The target was ACR, from Bacillota.

Target sequence: MKWSRAELLQADKQTIDFTDTIAFDPAAFAKMHQIRGLQDVTVSGNIHYDTASERVFADLDIEGVMIVPCSITLEDVEYDFHTKSLEVFSFDKTEDEDVHEVKGDVVELLPVIFQLILMEVPLKVVKEGIKEYPKGDGWEVVKEEDYTKSKNDDIDPRLAKLKEFKLED

Starting nanobody, numbered sequentially along the chain: QVQLVESGGGLVQAGGTLKLSCAASGSIAGMHELAWYRQAPGKQRELVASISRGGGTDYADSVKGRFTISKDNAENTLYLRMNSLKPEDTAVYYCKAADAYPGYYILYWGQGTQVTVSS

Structure prediction before any mutation:
Amino acid sequence: MKWSRAELLQADKQTIDFTDTIAFDPAAFAKMHQIRGLQDVTVSGNIHYDTASERVFADLDIEGVMIVPCSITLEDVEYDFHTKSLEVFSFDKTEDEDVHEVKGDVVELLPVIFQLILMEVPLKVVKEGIKEYPKGDGWEVVKEEDYTKSKNDDIDPRLAKLKEFKLED
Amino acid sequence: QVQLVESGGGLVQAGGTLKLSCAASGSIAGMHELAWYRQAPGKQRELVASISRGGGTDYADSVKGRFTISKDNAENTLYLRMNSLKPEDTAVYYCKAADAYPGYYILYWGQGTQVTVSS
């Protein structure tokens, strides 16, 4: 997943189409709390050198499966993801924050692909089929409906609805 | 896990003022709801006041006009200012935080702080 400026210039229409399966070293996740692994990562698209702007455009279509901890039980959950992005590279220094500056003469996609995947990691995920609600010292898990019901016994129903409206991950 | 620790309880004369604090070990800015509950001897725990993520507040009828709930997201602290205290306000006061998840809430509770109002 890397090409030199010369390779891009020599390509037909200065464009290289690709489809690749990427394996990630498990060690890449060892110090991360929000993600434990990646499986079946496929990247497809094209990379194009635009001679007029002297920039490289990578049109990326990335899909795969993340292994993430359940927010409630901490058990592994397989989380499907799919993202598309247009990434721009420059071999020259640029003030544009949306443009990747290339060190040397080689465009490398893997670091950018990994960053794009990390942006797709969910903040909160719940494993299906939880049989027992976990609890501990000073905390407990309750179903959303049970929480709403107990609040309505002591709180204005409009306040309960506002709390539900503000659920965003 | 978020831990909640209450402080500011104690013995006070009727008509007095107390300010309770609840320090969180983590961020409270994203909590769906923060609240104070109380439990008097021989009674069930009851809601005293709540504050939503957006800042909307609600109070039990028995404390309206006397108590004020507030929060400081930068300090991760929830407050309850209690004015015009009455003997019937005597209770253990608990801090609660509710974090929202798809289909569920995680509720965090403090250990409580005793408030005693003498006549």

All structures and binding effects described here were predicted by computation, and none was measured at the bench.

## Mutant P102Y

The substitution P102Y, in the nanobody's CDR3, was predicted to be deleterious. Pro102 had rested against Val126 in a target loop, whereas the tyrosine mutant could not be placed reliably on the target. Proline is compact and restricts the backbone, so the loss of either property may have unsettled CDR3. The starting design remained the parent sequence.

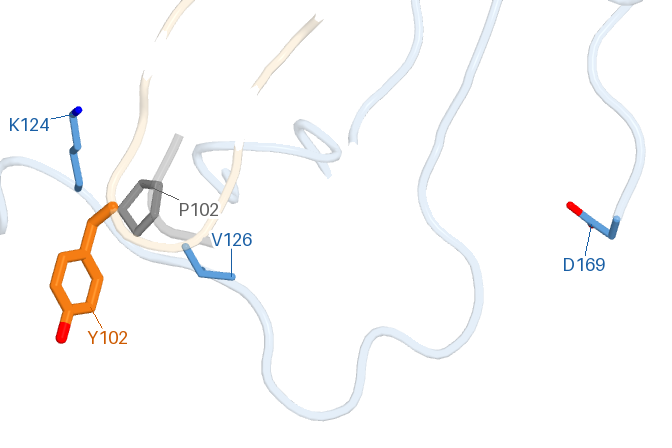
P102Y near target Lys124 and Val126, with the old side chain in gray, the new one in orange and target residues in blue. The close-ups each come from a single predicted structure, whose polar contacts are dashed; some don't hold up in repeat predictions, and the text doesn't count them.

## Mutant H32D

In CDR1, H32D was neutral in the prediction and was not kept. His32 had only grazed the target's Tyr147, and aspartate found no lasting partner. The neighbouring Glu33 also stopped packing against target Lys151, at no evident cost. Position 32 appeared to contribute little.

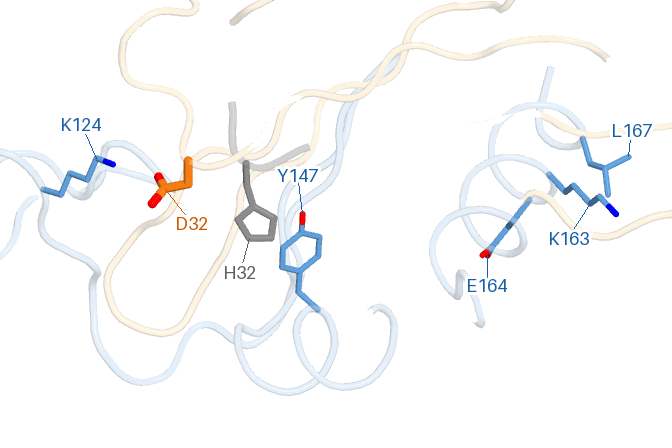
H32D with target Lys124, Tyr147 and Lys163.

## Mutant S50R

Predicted affinity was about the same after S50R in CDR2. Serine had brushed Lys151 on the target helix, and the longer arginine reached Ile155 too, but just as lightly. Framework Tyr37 gained a hydrogen bond to target Asp154, while the binder's Lys96 lost one to Tyr147 and its Glu33 lost packing on Lys151. These changes may have cancelled out, and Ser50 stayed.

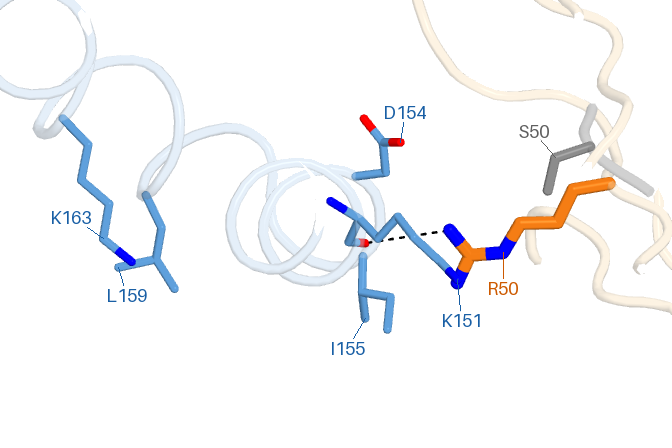
S50R beside target Lys151, Asp154 and Ile155.

## Mutant P102I

The P102I mutant came out behind in the prediction and was discarded. Isoleucine might have been expected to reproduce proline's nonpolar contact with target Val126, yet no dependable binding mode emerged. Together with P102Y, this suggested that the proline ring's shape or backbone constraint mattered more than hydrophobicity alone.

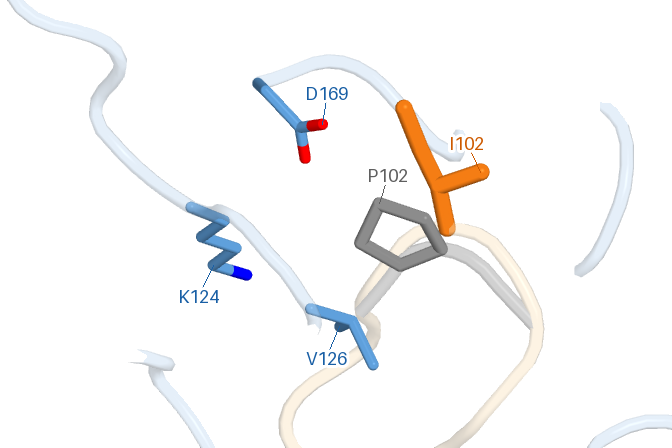
P102I laid onto the earlier design's pose, near target Lys124 and Val126.

## Mutant G103R

With G103R in CDR3, predicted affinity rose. Glycine had offered only a main-chain hydrogen bond to target Glu144. Arginine preserved it, added a hydrogen bond to the backbone of Val126 and formed a salt bridge with Glu128. The long, positively charged side chain probably helped by reaching acceptors on the target loop that glycine had left unused. This mutant became the parent sequence.

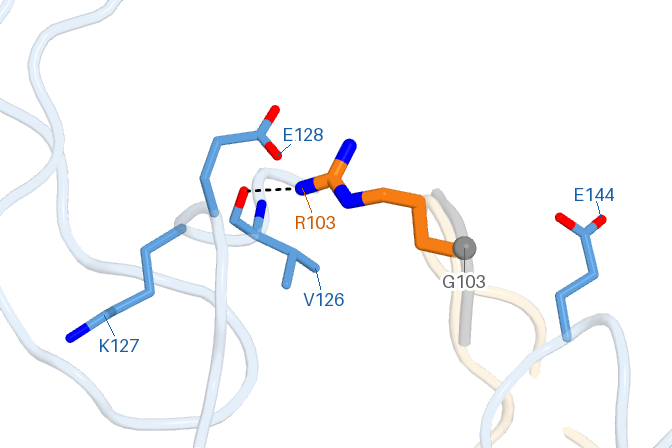
G103R among target Val126, Glu128 and Glu144.

## Mutant E33D/Y108M

The modelled interface improved when E33D in CDR1 was combined with Y108M in CDR3. Glu33 had hydrogen-bonded to target Tyr147 and met Lys151 through packing and a salt bridge. The shorter aspartate kept the hydrogen bond and packed against Tyr147, giving up Lys151 in this model. Tyr108 had lain against target Trp139, whereas methionine only skimmed that residue and Gly138. These contacts did not readily explain the gain, and neither substitution was tested alone. Both were carried forward.

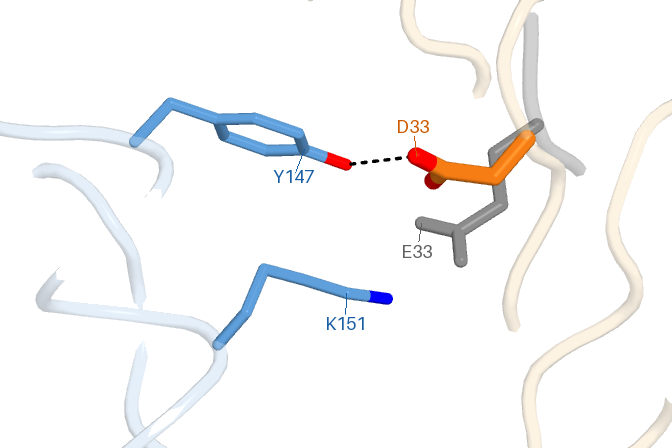
E33D with target Tyr147 and Lys151.

## Mutant Y104V

Y104V, also in CDR3, was predicted to be beneficial. Tyrosine had spread across target Ile72, Val126, Ile130, Tyr133, Val141 and Lys143. Valine covered a smaller nonpolar patch of Val126, Tyr133, Val141 and Val142. Around it, the binder's Ile106 took up contact with Ile72, and Pro102 with Lys124.

The smaller side chain may have let CDR3 settle more closely, outweighing the loss of the Arg103 salt bridge to target Glu128 and of a hydrogen bond from framework Trp109 to target Glu140. Val104 entered the parent sequence.

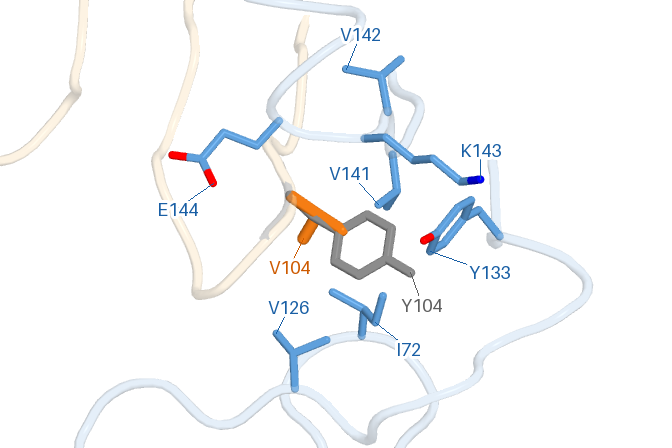
Y104V with target Ile72, Val126, Tyr133, Val141 and Val142.

## Mutant P102T/Y105N

Predicted affinity fell sharply with the CDR3 pair P102T and Y105N, and both were dropped. In the parent sequence, Pro102 had packed against target Lys124 and Val126, while Tyr105 had made a main-chain hydrogen bond to Val142 and leaned on Glu144 and Tyr147. With polar residues in place of both rings, the complex could not be modelled with confidence. Position 102 had already proved sensitive, so the result could not establish the role of Tyr105.

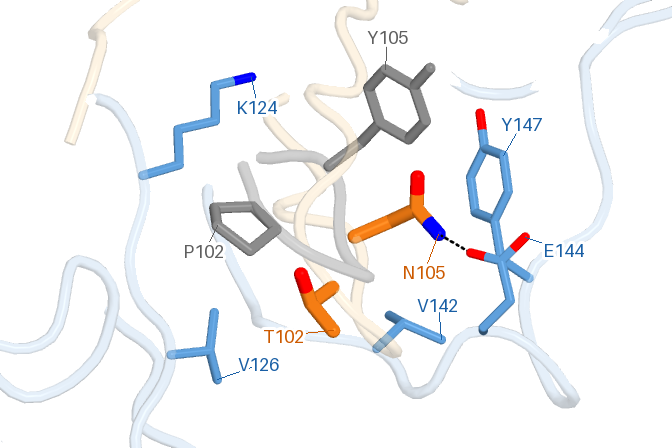
P102T and Y105N with target Lys124, Val126, Val142, Glu144 and Tyr147.

## Mutant Y105F

On its own at that position, Y105F made no appreciable difference to the prediction. Phenylalanine retained the main-chain bond to target Val142 and the packing on Glu144 and Tyr147, although the binder's Asp33 ceased to pack on Tyr147. The tyrosine hydroxyl therefore seemed dispensable, with the ring supplying the useful surface. The parent sequence kept Tyr105.

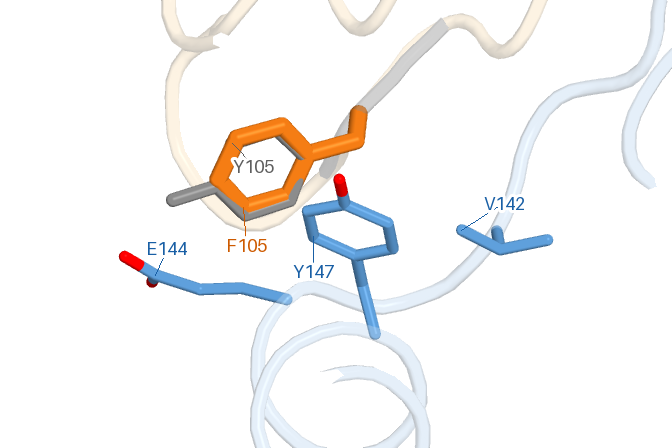
Y105F against target Val142, Glu144 and Tyr147.

## Mutant R103G/L107N

The modelled interface deteriorated greatly under R103G and L107N, both in CDR3. Returning to glycine removed the hydrogen bond to the backbone of target Val126 but spared the one to Glu144. Asparagine kept leucine's main-chain bond and packing with target Glu140, but lost its nonpolar contacts with Val142 and Tyr147.

The nanobody shifted: Tyr37 left target Asp154 and Asp33 lost its packing on Tyr147, while His32 met Tyr147 and Val104 met Ile72. Undoing a favorable substitution probably contributed, as might a polar amide at a hydrophobic site, but their shares could not be separated. Neither was retained.

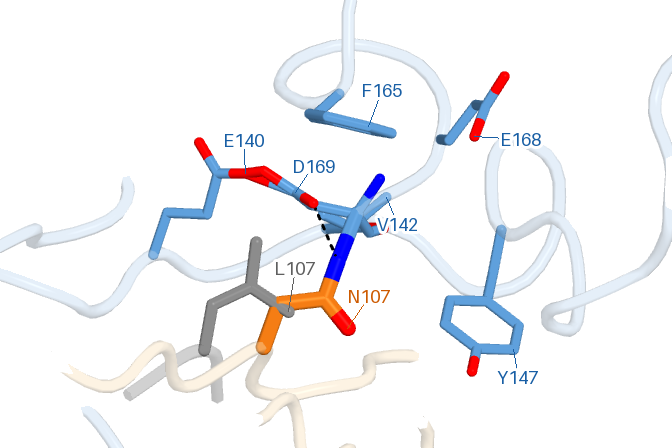
L107N with target Glu140, Val142 and Tyr147.

## Mutant Y101L

The CDR3 substitution Y101L lowered predicted affinity. Tyrosine had spanned target Ser71, Lys124 and Val126, of which leucine reached only Val126. Farther away, framework Tyr37 and Leu47 lost their contacts with target Asp154 and Ile155, respectively. A broad ring seemed better able to bridge the two target loops, and perhaps to steady the whole nanobody, so Tyr101 was kept.

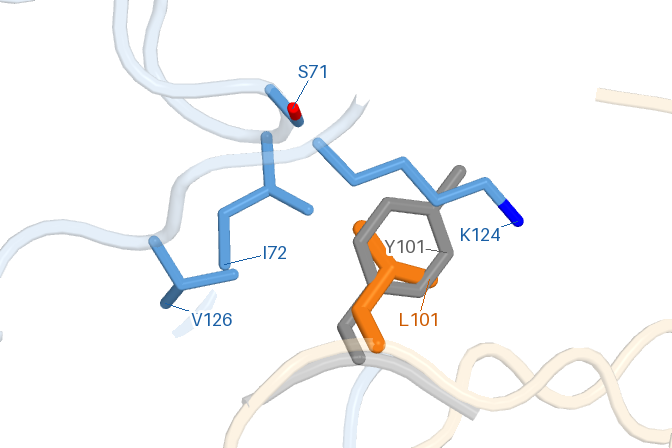
Y101L near target Ser71, Lys124 and Val126.

## Mutant D99I

D99I, in CDR3, was deleterious in the prediction. Aspartate had formed a salt bridge with target Lys124, which the uncharged isoleucine scarcely touched. The binder's Tyr101 and Val104 gained packing on target Ile72, but this apparently did not make up for the lost charge pair. The parent sequence was unchanged.

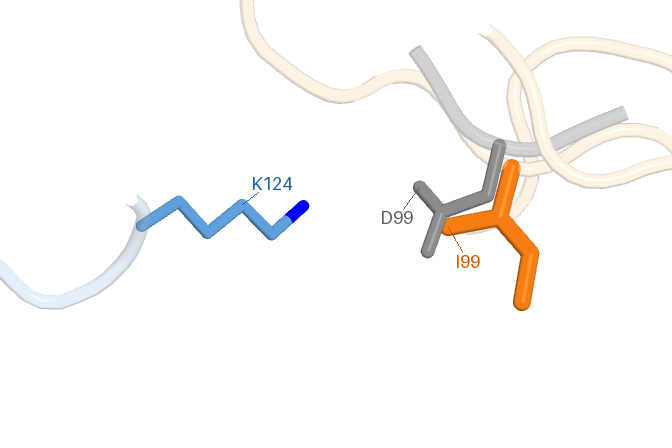
D99I beside target Lys124.

## Mutant Y101D

The prediction placed Y101D far behind the parent sequence, and it was set aside. Tyrosine's packing on target Ser71, Lys124 and Val126 gave way to a model with no trustworthy placement of the nanobody. Although a lysine lay nearby, a small acid was a poor replacement. Read alongside the milder loss with leucine, this suggested a need for a broad, largely nonpolar surface.

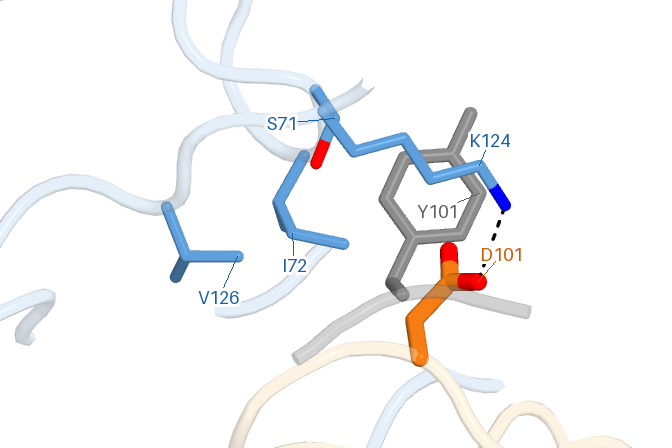
Y101D with target Ser71, Ile72, Lys124 and Val126.

## Mutant L107F

Predicted affinity declined with L107F. Phenylalanine maintained the main-chain bond to target Glu140 and the contacts with Val142 and Tyr147, but no longer packed on Glu140. The binder's Trp109 gained packing along Gly138, Trp139 and Glu140, whereas Asp33 lost its packing on Tyr147 and Tyr37 parted from Asp154. The larger ring may have nudged the nanobody away from the target helix. Leu107 was retained.

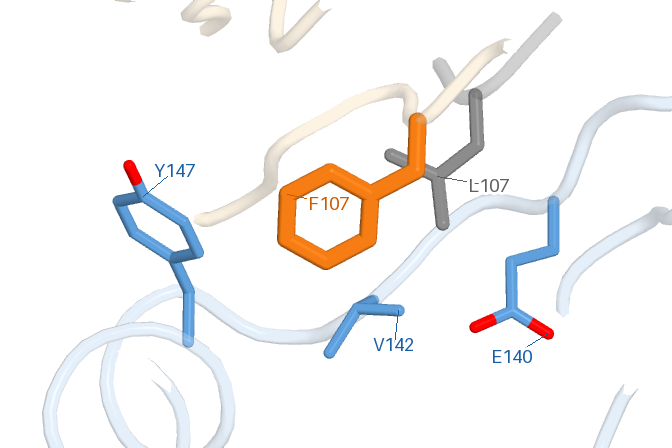
L107F against target Glu140, Val142 and Tyr147.

## Mutant D58S

In CDR2, D58S was predicted to be neutral and was not adopted. Aspartate had made only glancing contact with target Ile155, and serine made none that persisted. This position lay at the margin of the interface, where its charge seemed unimportant.

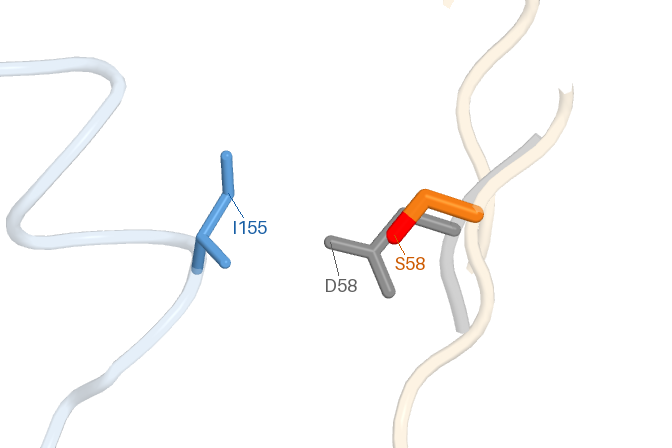
D58S near target Ile155.

## Mutant I106L

The CDR3 mutant I106L came out level with the parent sequence in the prediction. Isoleucine had packed on target Ile72, whereas leucine turned to Trp139 and the binder's Tyr101 and Val104 covered Ile72 instead. One set of hydrophobic contacts appeared to stand in for another, and Ile106 stayed.

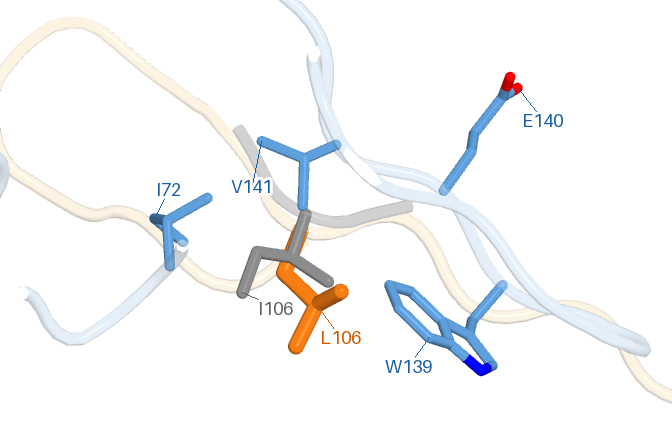
I106L with target Ile72 and Trp139.

## The final design and the target's preferences

The best design carried E33D, G103R, Y104V and Y108M. It came out far ahead of the starting nanobody in the prediction, with a confidently modelled interface.

Final sequence: QVQLVESGGGLVQAGGTLKLSCAASGSIAGMHDLAWYRQAPGKQRELVASISRGGGTDYADSVKGRFTISKDNAENTLYLRMNSLKPEDTAVYYCKAADAYPRVYILMWGQGTQVTVSS

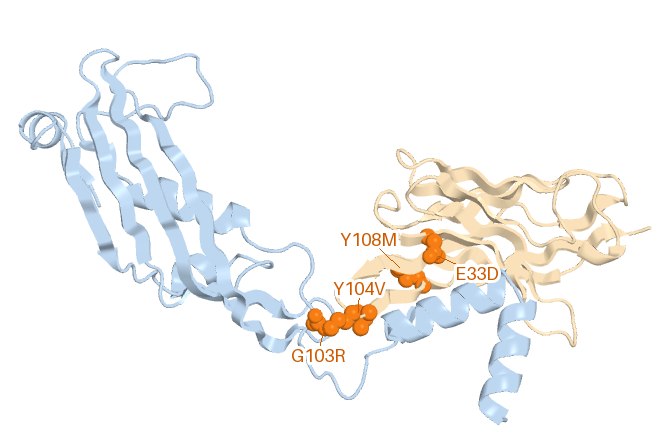
The whole final complex, with the target in pale blue, the binder in pale orange and side chains that differ from the start as orange spheres.

The predictions favored an interface carried by CDR3, running alongside the target strand, with main-chain hydrogen bonds from binder positions 103, 105, 107 and 109 to Glu144, Val142, Glu140 and Gly138. Against the target loops, they favored an acid at 99 for Lys124, a broad aromatic ring at 101, proline at 102 and arginine at 103 to reach the backbone of Val126. Compact valine was preferred to tyrosine at 104, either tyrosine or phenylalanine served at 105, and leucine fitted best of the residues tried at 107.

On the target helix, Tyr147 was enclosed by the binder's Asp33, Lys96, Ala98, Tyr105 and Leu107. In the final model, Asp33 also formed a salt bridge with Lys151, while framework Tyr37 met Asp154 and Leu47 met both Asp154 and Ile155. Binder positions 32, 50, 58 and 106 tolerated the substitutions tried without predicted gain. The predictions argued against replacing Pro102, removing the charge at 99, giving up the ring at 101 or adding aromatic bulk at 104 or 107.